# Reshaping a nanobody against an MmcQ-like protein, one trial at a time

The target is an MmcQ-like protein; the sequence shown may be one domain of it.

Target: MPDAEDVRRIALSLPDTTEKVAWSMPTFRVAGKMFATLPEDETSIAVRCPKEERDELALAEPEKFWIAGHEAQFAWVRVRLAALEDEGELRDILADSWRQAAPPRLLEAHPRLGLPPEEARSGRSPRP

Starting nanobody: QVQLVETGGGLVQAGGSLRLSCAASGSLSNILLMGWFRQAPGKEREFVATIYWSGGSTYYADSVKGRFTISRDNGKNMVYLQMHSLKPEDTAIYYCAAILDRDDAAPFEFDYWGQGTQVTVSS

Folding the sequences together gives this model.
Amino acid sequence: MPDAEDVRRIALSLPDTTEKVAWSMPTFRVAGKMFATLPEDETSIAVRCPKEERDELALAEPEKFWIAGHEAQFAWVRVRLAALEDEGELRDILADSWRQAAPPRLLEAHPRLGLPPEEARSGRSPRP
Amino acid sequence: QVQLVETGGGLVQAGGSLRLSCAASGSLSNILLMGWFRQAPGKEREFVATIYWSGGSTYYADSVKGRFTISRDNGKNMVYLQMHSLKPEDTAIYYCAAILDRDDAAPFEFDYWGQGTQVTVSS
């Protein structure tokens, strides 16, 4: 099962991604724009997710996706690391969020990054 | 342009109380939430409390929970931080911050910051 070290390693492998500690937790940023956080207890991550899709994910897989109360008005979702099947699932989640924050020049340079390998649907996140 | 101005800082003995105020002014149409942060010398700025403008939901750092209360006055575009049971480790510059309602807003990525007000807690 993926852990906090896997989160850090995979996030930092994405183009133009840096780590900055903010409010006592790691944040991961592409060209300065935040796309993921690793809360202090290191059991979950928070990532960008359109509100409609986030709500659907939290209903369909509540053991994996949930909405923190203080984040409810943002297009963000919490992901429980212990509920992920493998590193590949973690990578897909982080890359999808990276794509939502990346500037146009990086999207043009990496047109497939953060998209499902064989599915190109608007707003769809990878799911097991 | 948006300006945030903090007032109410000062020197207080350990165990004492202070109330900080933050006034928002300028071209501010839609506030999503406001918050208080603090920075002690040599340390990184840390989260203290936030309040959602609509509905008034509040969130606190564990280090201040039970001692500090954030509140707001929507009619005056004001937010307050009531501090009780102050400790020397609460000594810091306290900053007011705001997130405006926009589609790409992120938690704890604040659009505007005040200049800060000094709080000093003597032992």

Residues are numbered straight along each chain, not by an antibody scheme. Everything here is computed: a model predicts each structure, and its interface score, not a lab assay, decides whether a change counts as better or worse.

## 1. L33E

True or false: relative to the starting design, L33E would favor binding to the target?

False; predicted binding would be about unchanged, so the starting design stays the running best. L33 sits in CDR1, where its greasy side chain rests against the target's F74. The glutamate that replaces it still touches F74, and the binder's Y52 picks up a hydrogen bond to the target's Q73. Swapping a hydrophobic side chain for a charged one at no clear cost suggests that position 33 is not a demanding spot.

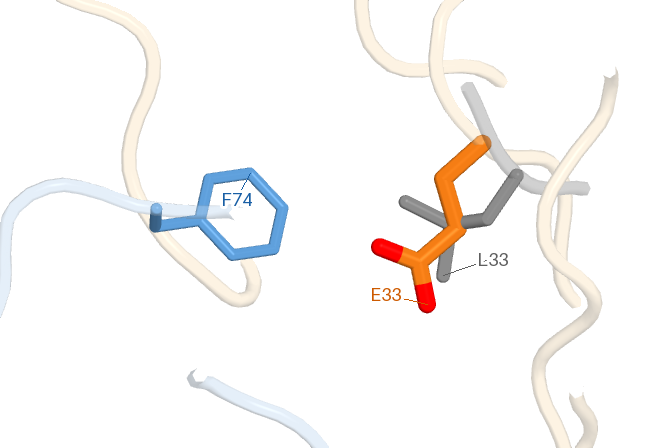
L33E beside the target's F74, with the old side chain in gray, the new one in orange and the target in blue. In every panel, a dashed line is a polar contact in that particular model; the discussion ignores those that don't recur across predictions.

## 2. P107D

Should I expect P107D to leave binding to the target intact, or change it?

Change it, for the worse, and by a wide margin in the prediction. The running best is still the starting design. P107 is in CDR3, nestled among the target's E71, F74 and W76. With aspartate there, the model no longer places the residue with confidence, so there are no new contacts to read. A likely reason is that a small charged side chain is a poor substitute for proline's nonpolar ring beside two aromatic residues.

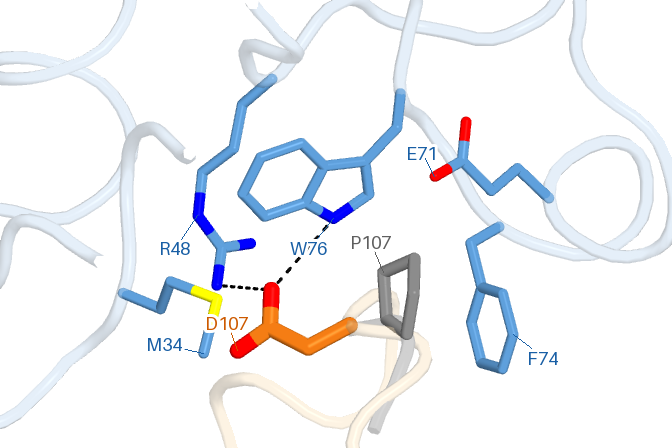
P107D near the target's E71, F74 and W76, with M34 and R48 also drawn.

## 3. Y59R

Is binding lost with Y59R?

No, it's predicted to be preserved, at about the same level, and the running best does not change. Y59, in CDR2, touches the target's G69 and H70, and its side chain hydrogen-bonds to the backbone of G69. R59 gives up G69 but keeps hold of H70, now with a hydrogen bond to it. Elsewhere, the binder's L33 loses its contact with F74. Arginine is long and polar, so it can probably make up for much of what the tyrosine did.

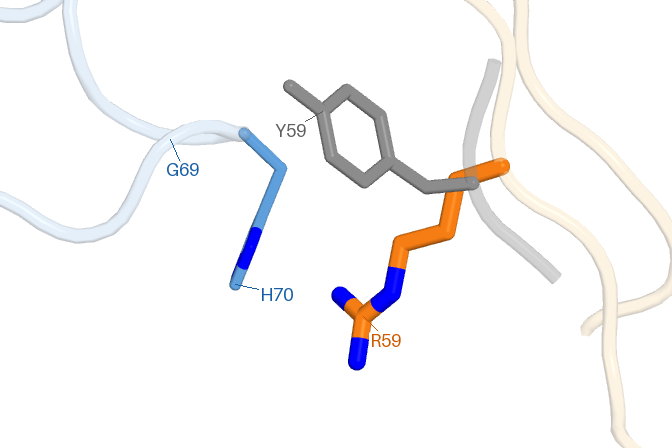
Y59R beside the target's G69 and H70.

## 4. L32F/Y59R

True or false: relative to the running best, L32F/Y59R would favor binding to the target?

False; it would disfavor binding, according to the model, so neither change is kept. L32, in CDR1, lies against the target's Q73 and F74, while Y59 has the G69 and H70 contacts described above. Neither new side chain is placed confidently. Y59R alone made little difference, so suspicion falls on L32F, or on the two together. Phenylalanine is also hydrophobic, but it is bulkier than leucine and may not fit the same space.

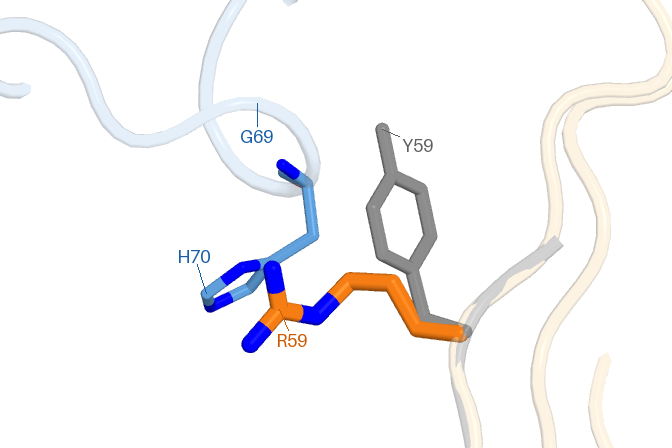
Y59R from the L32F/Y59R variant, laid onto the earlier design's pose, beside the target's G69 and H70.

## 5. Y52F/P107K

Should I expect Y52F/P107K to leave binding to the target intact, or change it?

Change it, for the worse, the prediction says, and the starting design remains the running best. Y52, in CDR2, lies against the target's H70 and Q73, and its side chain hydrogen-bonds to H70's backbone. Phenylalanine has no hydroxyl with which to make that bond. P107K, in CDR3, puts a long, charged chain where proline met E71, F74 and W76. Neither replacement has a reliable position, and the pair cannot show how the loss divides. Still, lysine's opposite charge to E71 is evidently not enough to rescue the design.

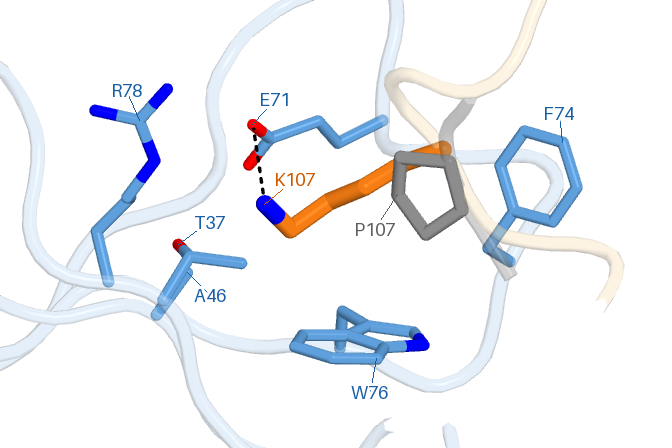
P107K near the target's E71, F74 and W76, with T37, A46 and R78 also drawn.

## 6. P107V

Is binding lost with P107V?

Yes, predicted binding declines, and P107 stays in the running best. This is a gentler test of the same CDR3 position, since valine is uncharged and hydrophobic like proline. Even so, the model cannot settle on a position for it against E71, F74 and W76. Greasiness alone therefore seems insufficient at 107. Proline's rigid ring may be part of what this spot needs.

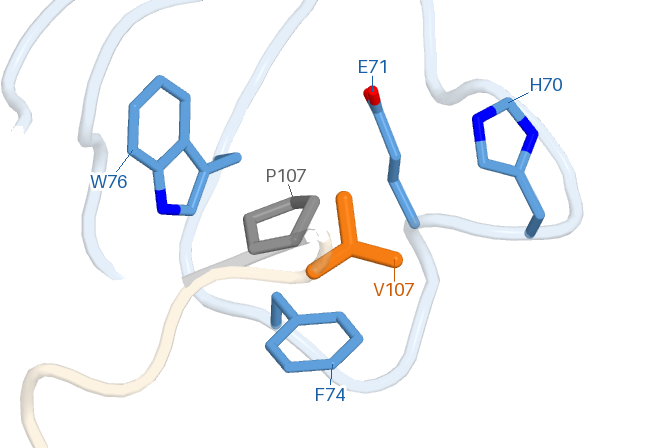
P107V near the target's E71, F74 and W76, with H70 also drawn.

## 7. I99H/F108L

True or false: relative to the running best, I99H/F108L would favor binding to the target?

False; it would be expected to disfavor binding, and neither change is carried forward. Both residues belong to CDR3. I99 rests against the target's F74, and F108 reaches W23 and H70. Neither H99 nor L108 is modelled with confidence, and the trial cannot say which swap matters more. One plausible reading is that histidine is too polar for its place beside F74, while leucine lacks the aromatic ring that F108 offers W23.

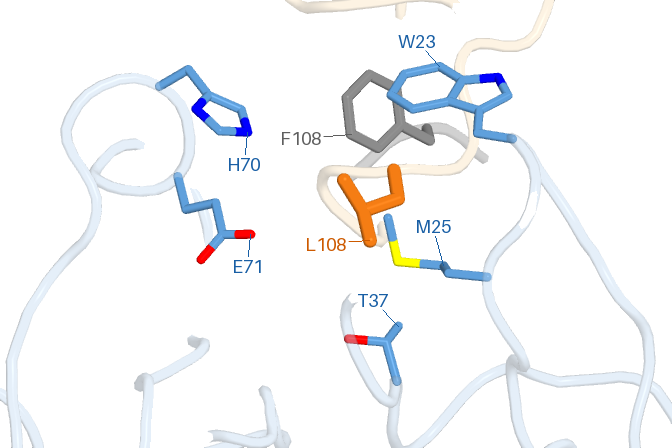
F108L near the target's W23 and H70, with M25, T37 and E71 also drawn.

## 8. L33A/G55D

Should I expect L33A/G55D to leave binding to the target intact, or change it?

Change it, for the better, in the model's estimate. Both changes are kept, and this becomes the running best. In CDR1, A33 gives up L33's contact with F74 and makes no steady contact of its own. In CDR2, G55 had no steady contact either, but D55 now meets the target's G69 and H70, and its side chain hydrogen-bonds to H70's backbone. The new contacts point to D55 as the likelier source of the gain, though the pair alone doesn't prove it.

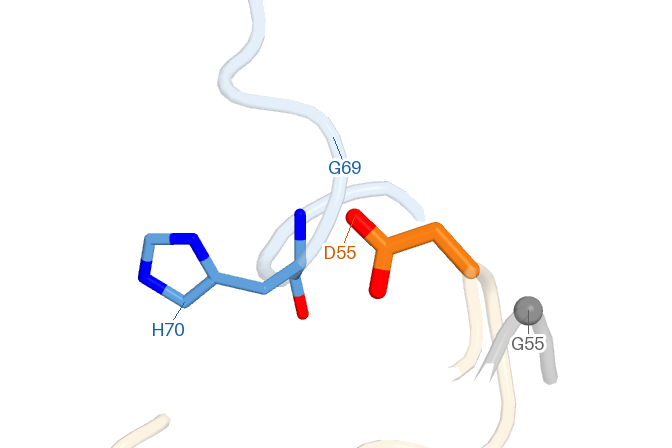
G55D beside the target's G69 and H70, with the old binder laid onto the new pose.

## 9. A105P

Is binding lost with A105P?

No, it's predicted to be gained, and A105P joins L33A and G55D in the running best. A105, in CDR3, touches the target's F74 and makes a backbone hydrogen bond to W76. P105 keeps F74 but loses that bond. Around it, the binder's S54 gains a side-chain hydrogen bond to H70's backbone, while D104 loses its packing against K33 and F108 loses a backbone hydrogen bond to W23. That tally doesn't clearly explain an improvement. Proline's stiff ring may simply suit the spot beside F74.

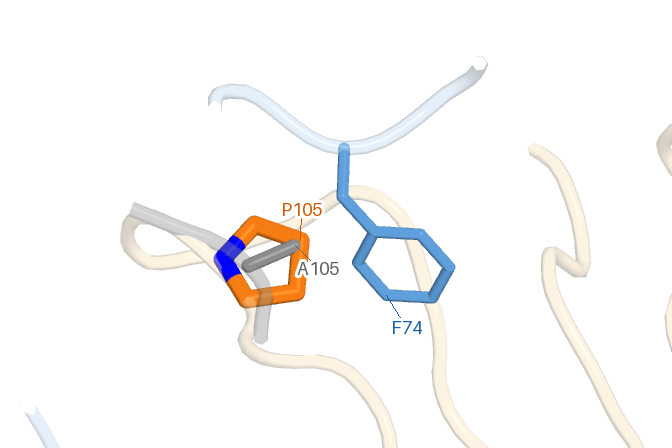
A105P beside the target's F74.

## 10. L32R/S57G

True or false: relative to the running best, L32R/S57G would favor binding to the target?

False; it would strongly disfavor binding, by the model's reckoning, and the running best stands. L32 in CDR1 sits against the target's Q73 and F74, whereas R32 keeps only a faint contact with F74. In CDR2, S57 has a marginal touch on H70, which glycine drops. The disruption spreads: T50 leaves W23, and S54 loses its hydrogen bonds to the backbones of G69 and H70. The two changes can't be separated, but a charged arginine is a doubtful replacement for leucine beside an aromatic ring.

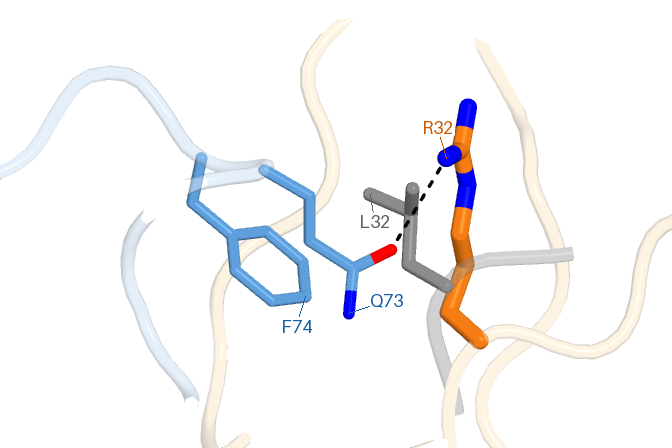
L32R near the target's Q73 and F74.

## 11. D55T

Should I expect D55T to leave binding to the target intact, or change it?

Change it, for the worse, as predicted, so D55 stays. This trial revisits the CDR2 aspartate that arrived with L33A. Threonine has only slight contact with the target's G69 and H70, and the hydrogen bond to H70's backbone is gone. The neighboring S54 also loses its bonds to the backbones of G69 and H70. Threonine is polar too, so the aspartate's charge may be what counts. The result also supports D55's share in the earlier gain.

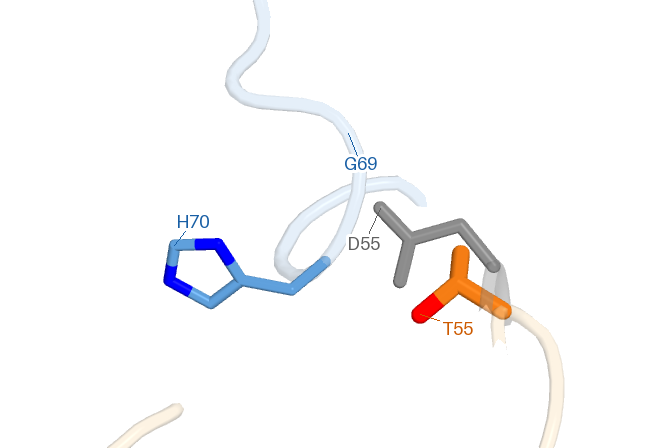
D55T beside the target's G69 and H70.

## 12. A106D

Is binding lost with A106D?

Yes, binding is predicted to decline sharply, and the change is dropped. A106, in CDR3, fits against the target's M34 and W76. D106 gives up both and forms a salt bridge with R48 instead, while D104 next door loses its backbone hydrogen bond to that same R48. The new salt bridge evidently doesn't pay for what is lost. A charged group is probably a poor match for a spot lined by methionine and tryptophan.

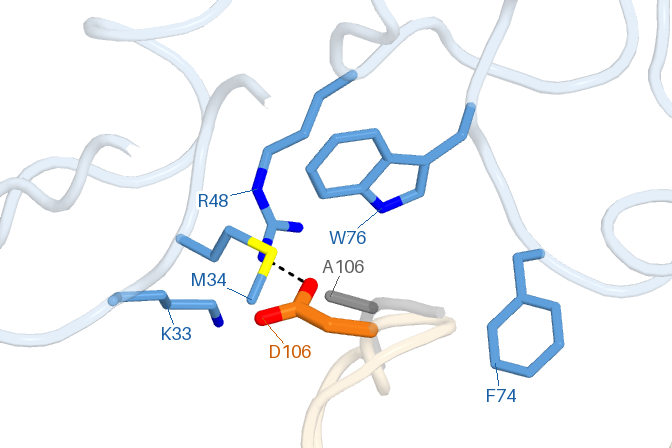
A106D near the target's M34, R48 and W76, with K33 and F74 also drawn.

## 13. D104G/F110Y

True or false: relative to the running best, D104G/F110Y would favor binding to the target?

False; it would disfavor binding by a large predicted margin, and both original residues remain. In CDR3, D104 forms salt bridges with the target's K33 and R48, plus a backbone hydrogen bond to R48. Glycine has no side chain, so only the backbone bond survives. F110 rests against W23, but Y110 makes no steady contact. Y52 and D55 gain hydrogen bonds to H70's backbone and to Q73, yet the design still falls. Losing the negative charge opposite two positive residues is a likely contributor, though F110Y may share the blame.

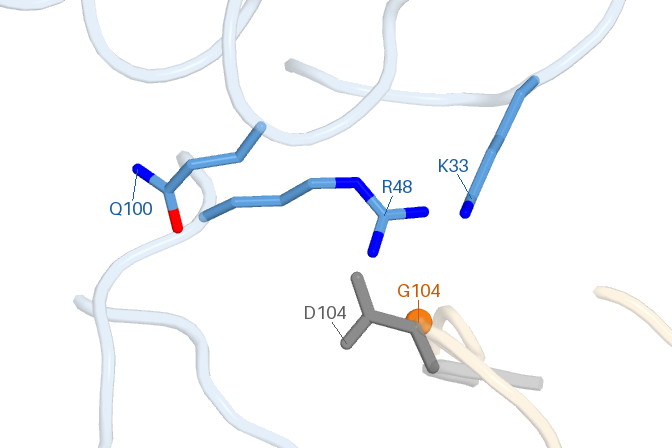
D104G near the target's K33 and R48, with Q100 also drawn.

## 14. L32A/Y59N

Should I expect L32A/Y59N to leave binding to the target intact, or change it?

Change it, much for the worse, the model predicts, so the running best is unaltered. A32 in CDR1 still touches the target's F74 and makes a backbone hydrogen bond to Q73. In CDR2, Y59 had both packed against H70 and hydrogen-bonded to it; N59 has no steady contact. S54 also loses its bonds to the backbones of G69 and H70, and T50 leaves W23, though W113 reaches it. Both new side chains are smaller than the old, which may leave gaps, but the trial can't apportion the damage.

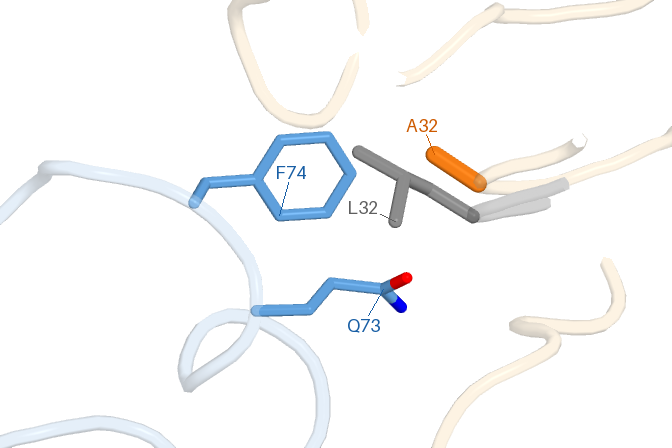
L32A near the target's Q73 and F74.

## 15. P105I

Is binding lost with P105I?

Yes, predicted binding drops steeply, and P105 is retained. This trial returns to the CDR3 proline that touches the target's F74. Isoleucine is hydrophobic as well, but the model gives it no dependable position. As at 107, a greasy side chain doesn't seem to be enough, and the stiffness of proline's ring is a reasonable, unproven explanation.

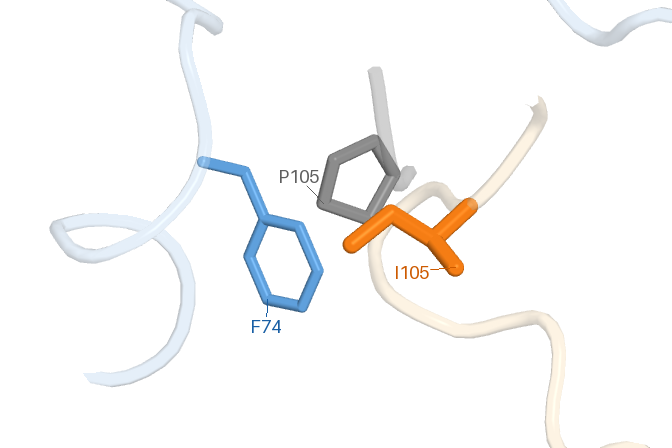
P105I beside the target's F74.

## The final design

The overall best is the starting nanobody with L33A, G55D and A105P. It is predicted to be far better than the start, with moderate confidence in the modelled interface.

Final nanobody: QVQLVETGGGLVQAGGSLRLSCAASGSLSNILAMGWFRQAPGKEREFVATIYWSDGSTYYADSVKGRFTISRDNGKNMVYLQMHSLKPEDTAIYYCAAILDRDDPAPFEFDYWGQGTQVTVSS

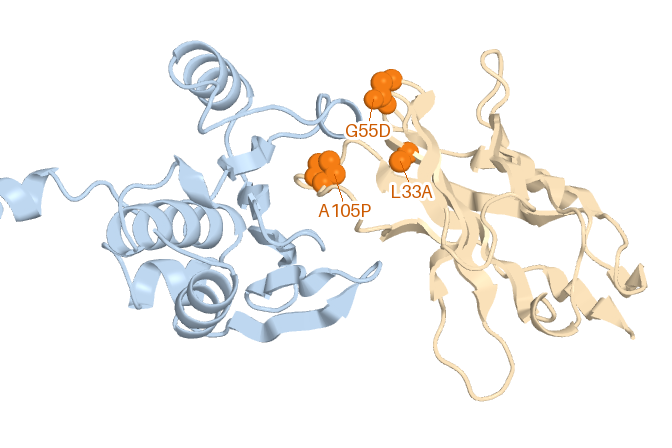
The whole final complex, with the target in pale blue, the binder in pale orange and the changed side chains as orange spheres.

## What this target wants from a binder

The predictions favor a CDR3 that is snug and mostly nonpolar against the target's F74 and W76. Proline is the best choice tried at 105 and 107: isoleucine fails at 105, and valine and aspartate each fail at 107. Position 106 favors a small, uncharged residue such as alanine beside M34 and W76. I99, F108 and F110 also supply hydrophobic contacts, but they were changed only in pairs, so their separate worth is unsettled.

Charge belongs at the edges. D104 faces K33 and R48, and E109 pairs with R29. The case for D104 comes from a double change, and E109 was never tested.

In CDR2, the target's G69 and H70 favor polar side chains that can hydrogen-bond. D55 does this well, and threonine is a weaker stand-in. At 59, tyrosine and arginine look interchangeable when nothing else changes, while asparagine appears only in a failed pair.

In CDR1, leucine at 32 looks worth keeping beside Q73 and F74, since every pair that replaced it did worse, though none tested it alone. Position 33 is more forgiving.

Above all, the predictions advise against putting an acid among the target's nonpolar residues, and against assuming that any greasy side chain can replace a well-placed proline.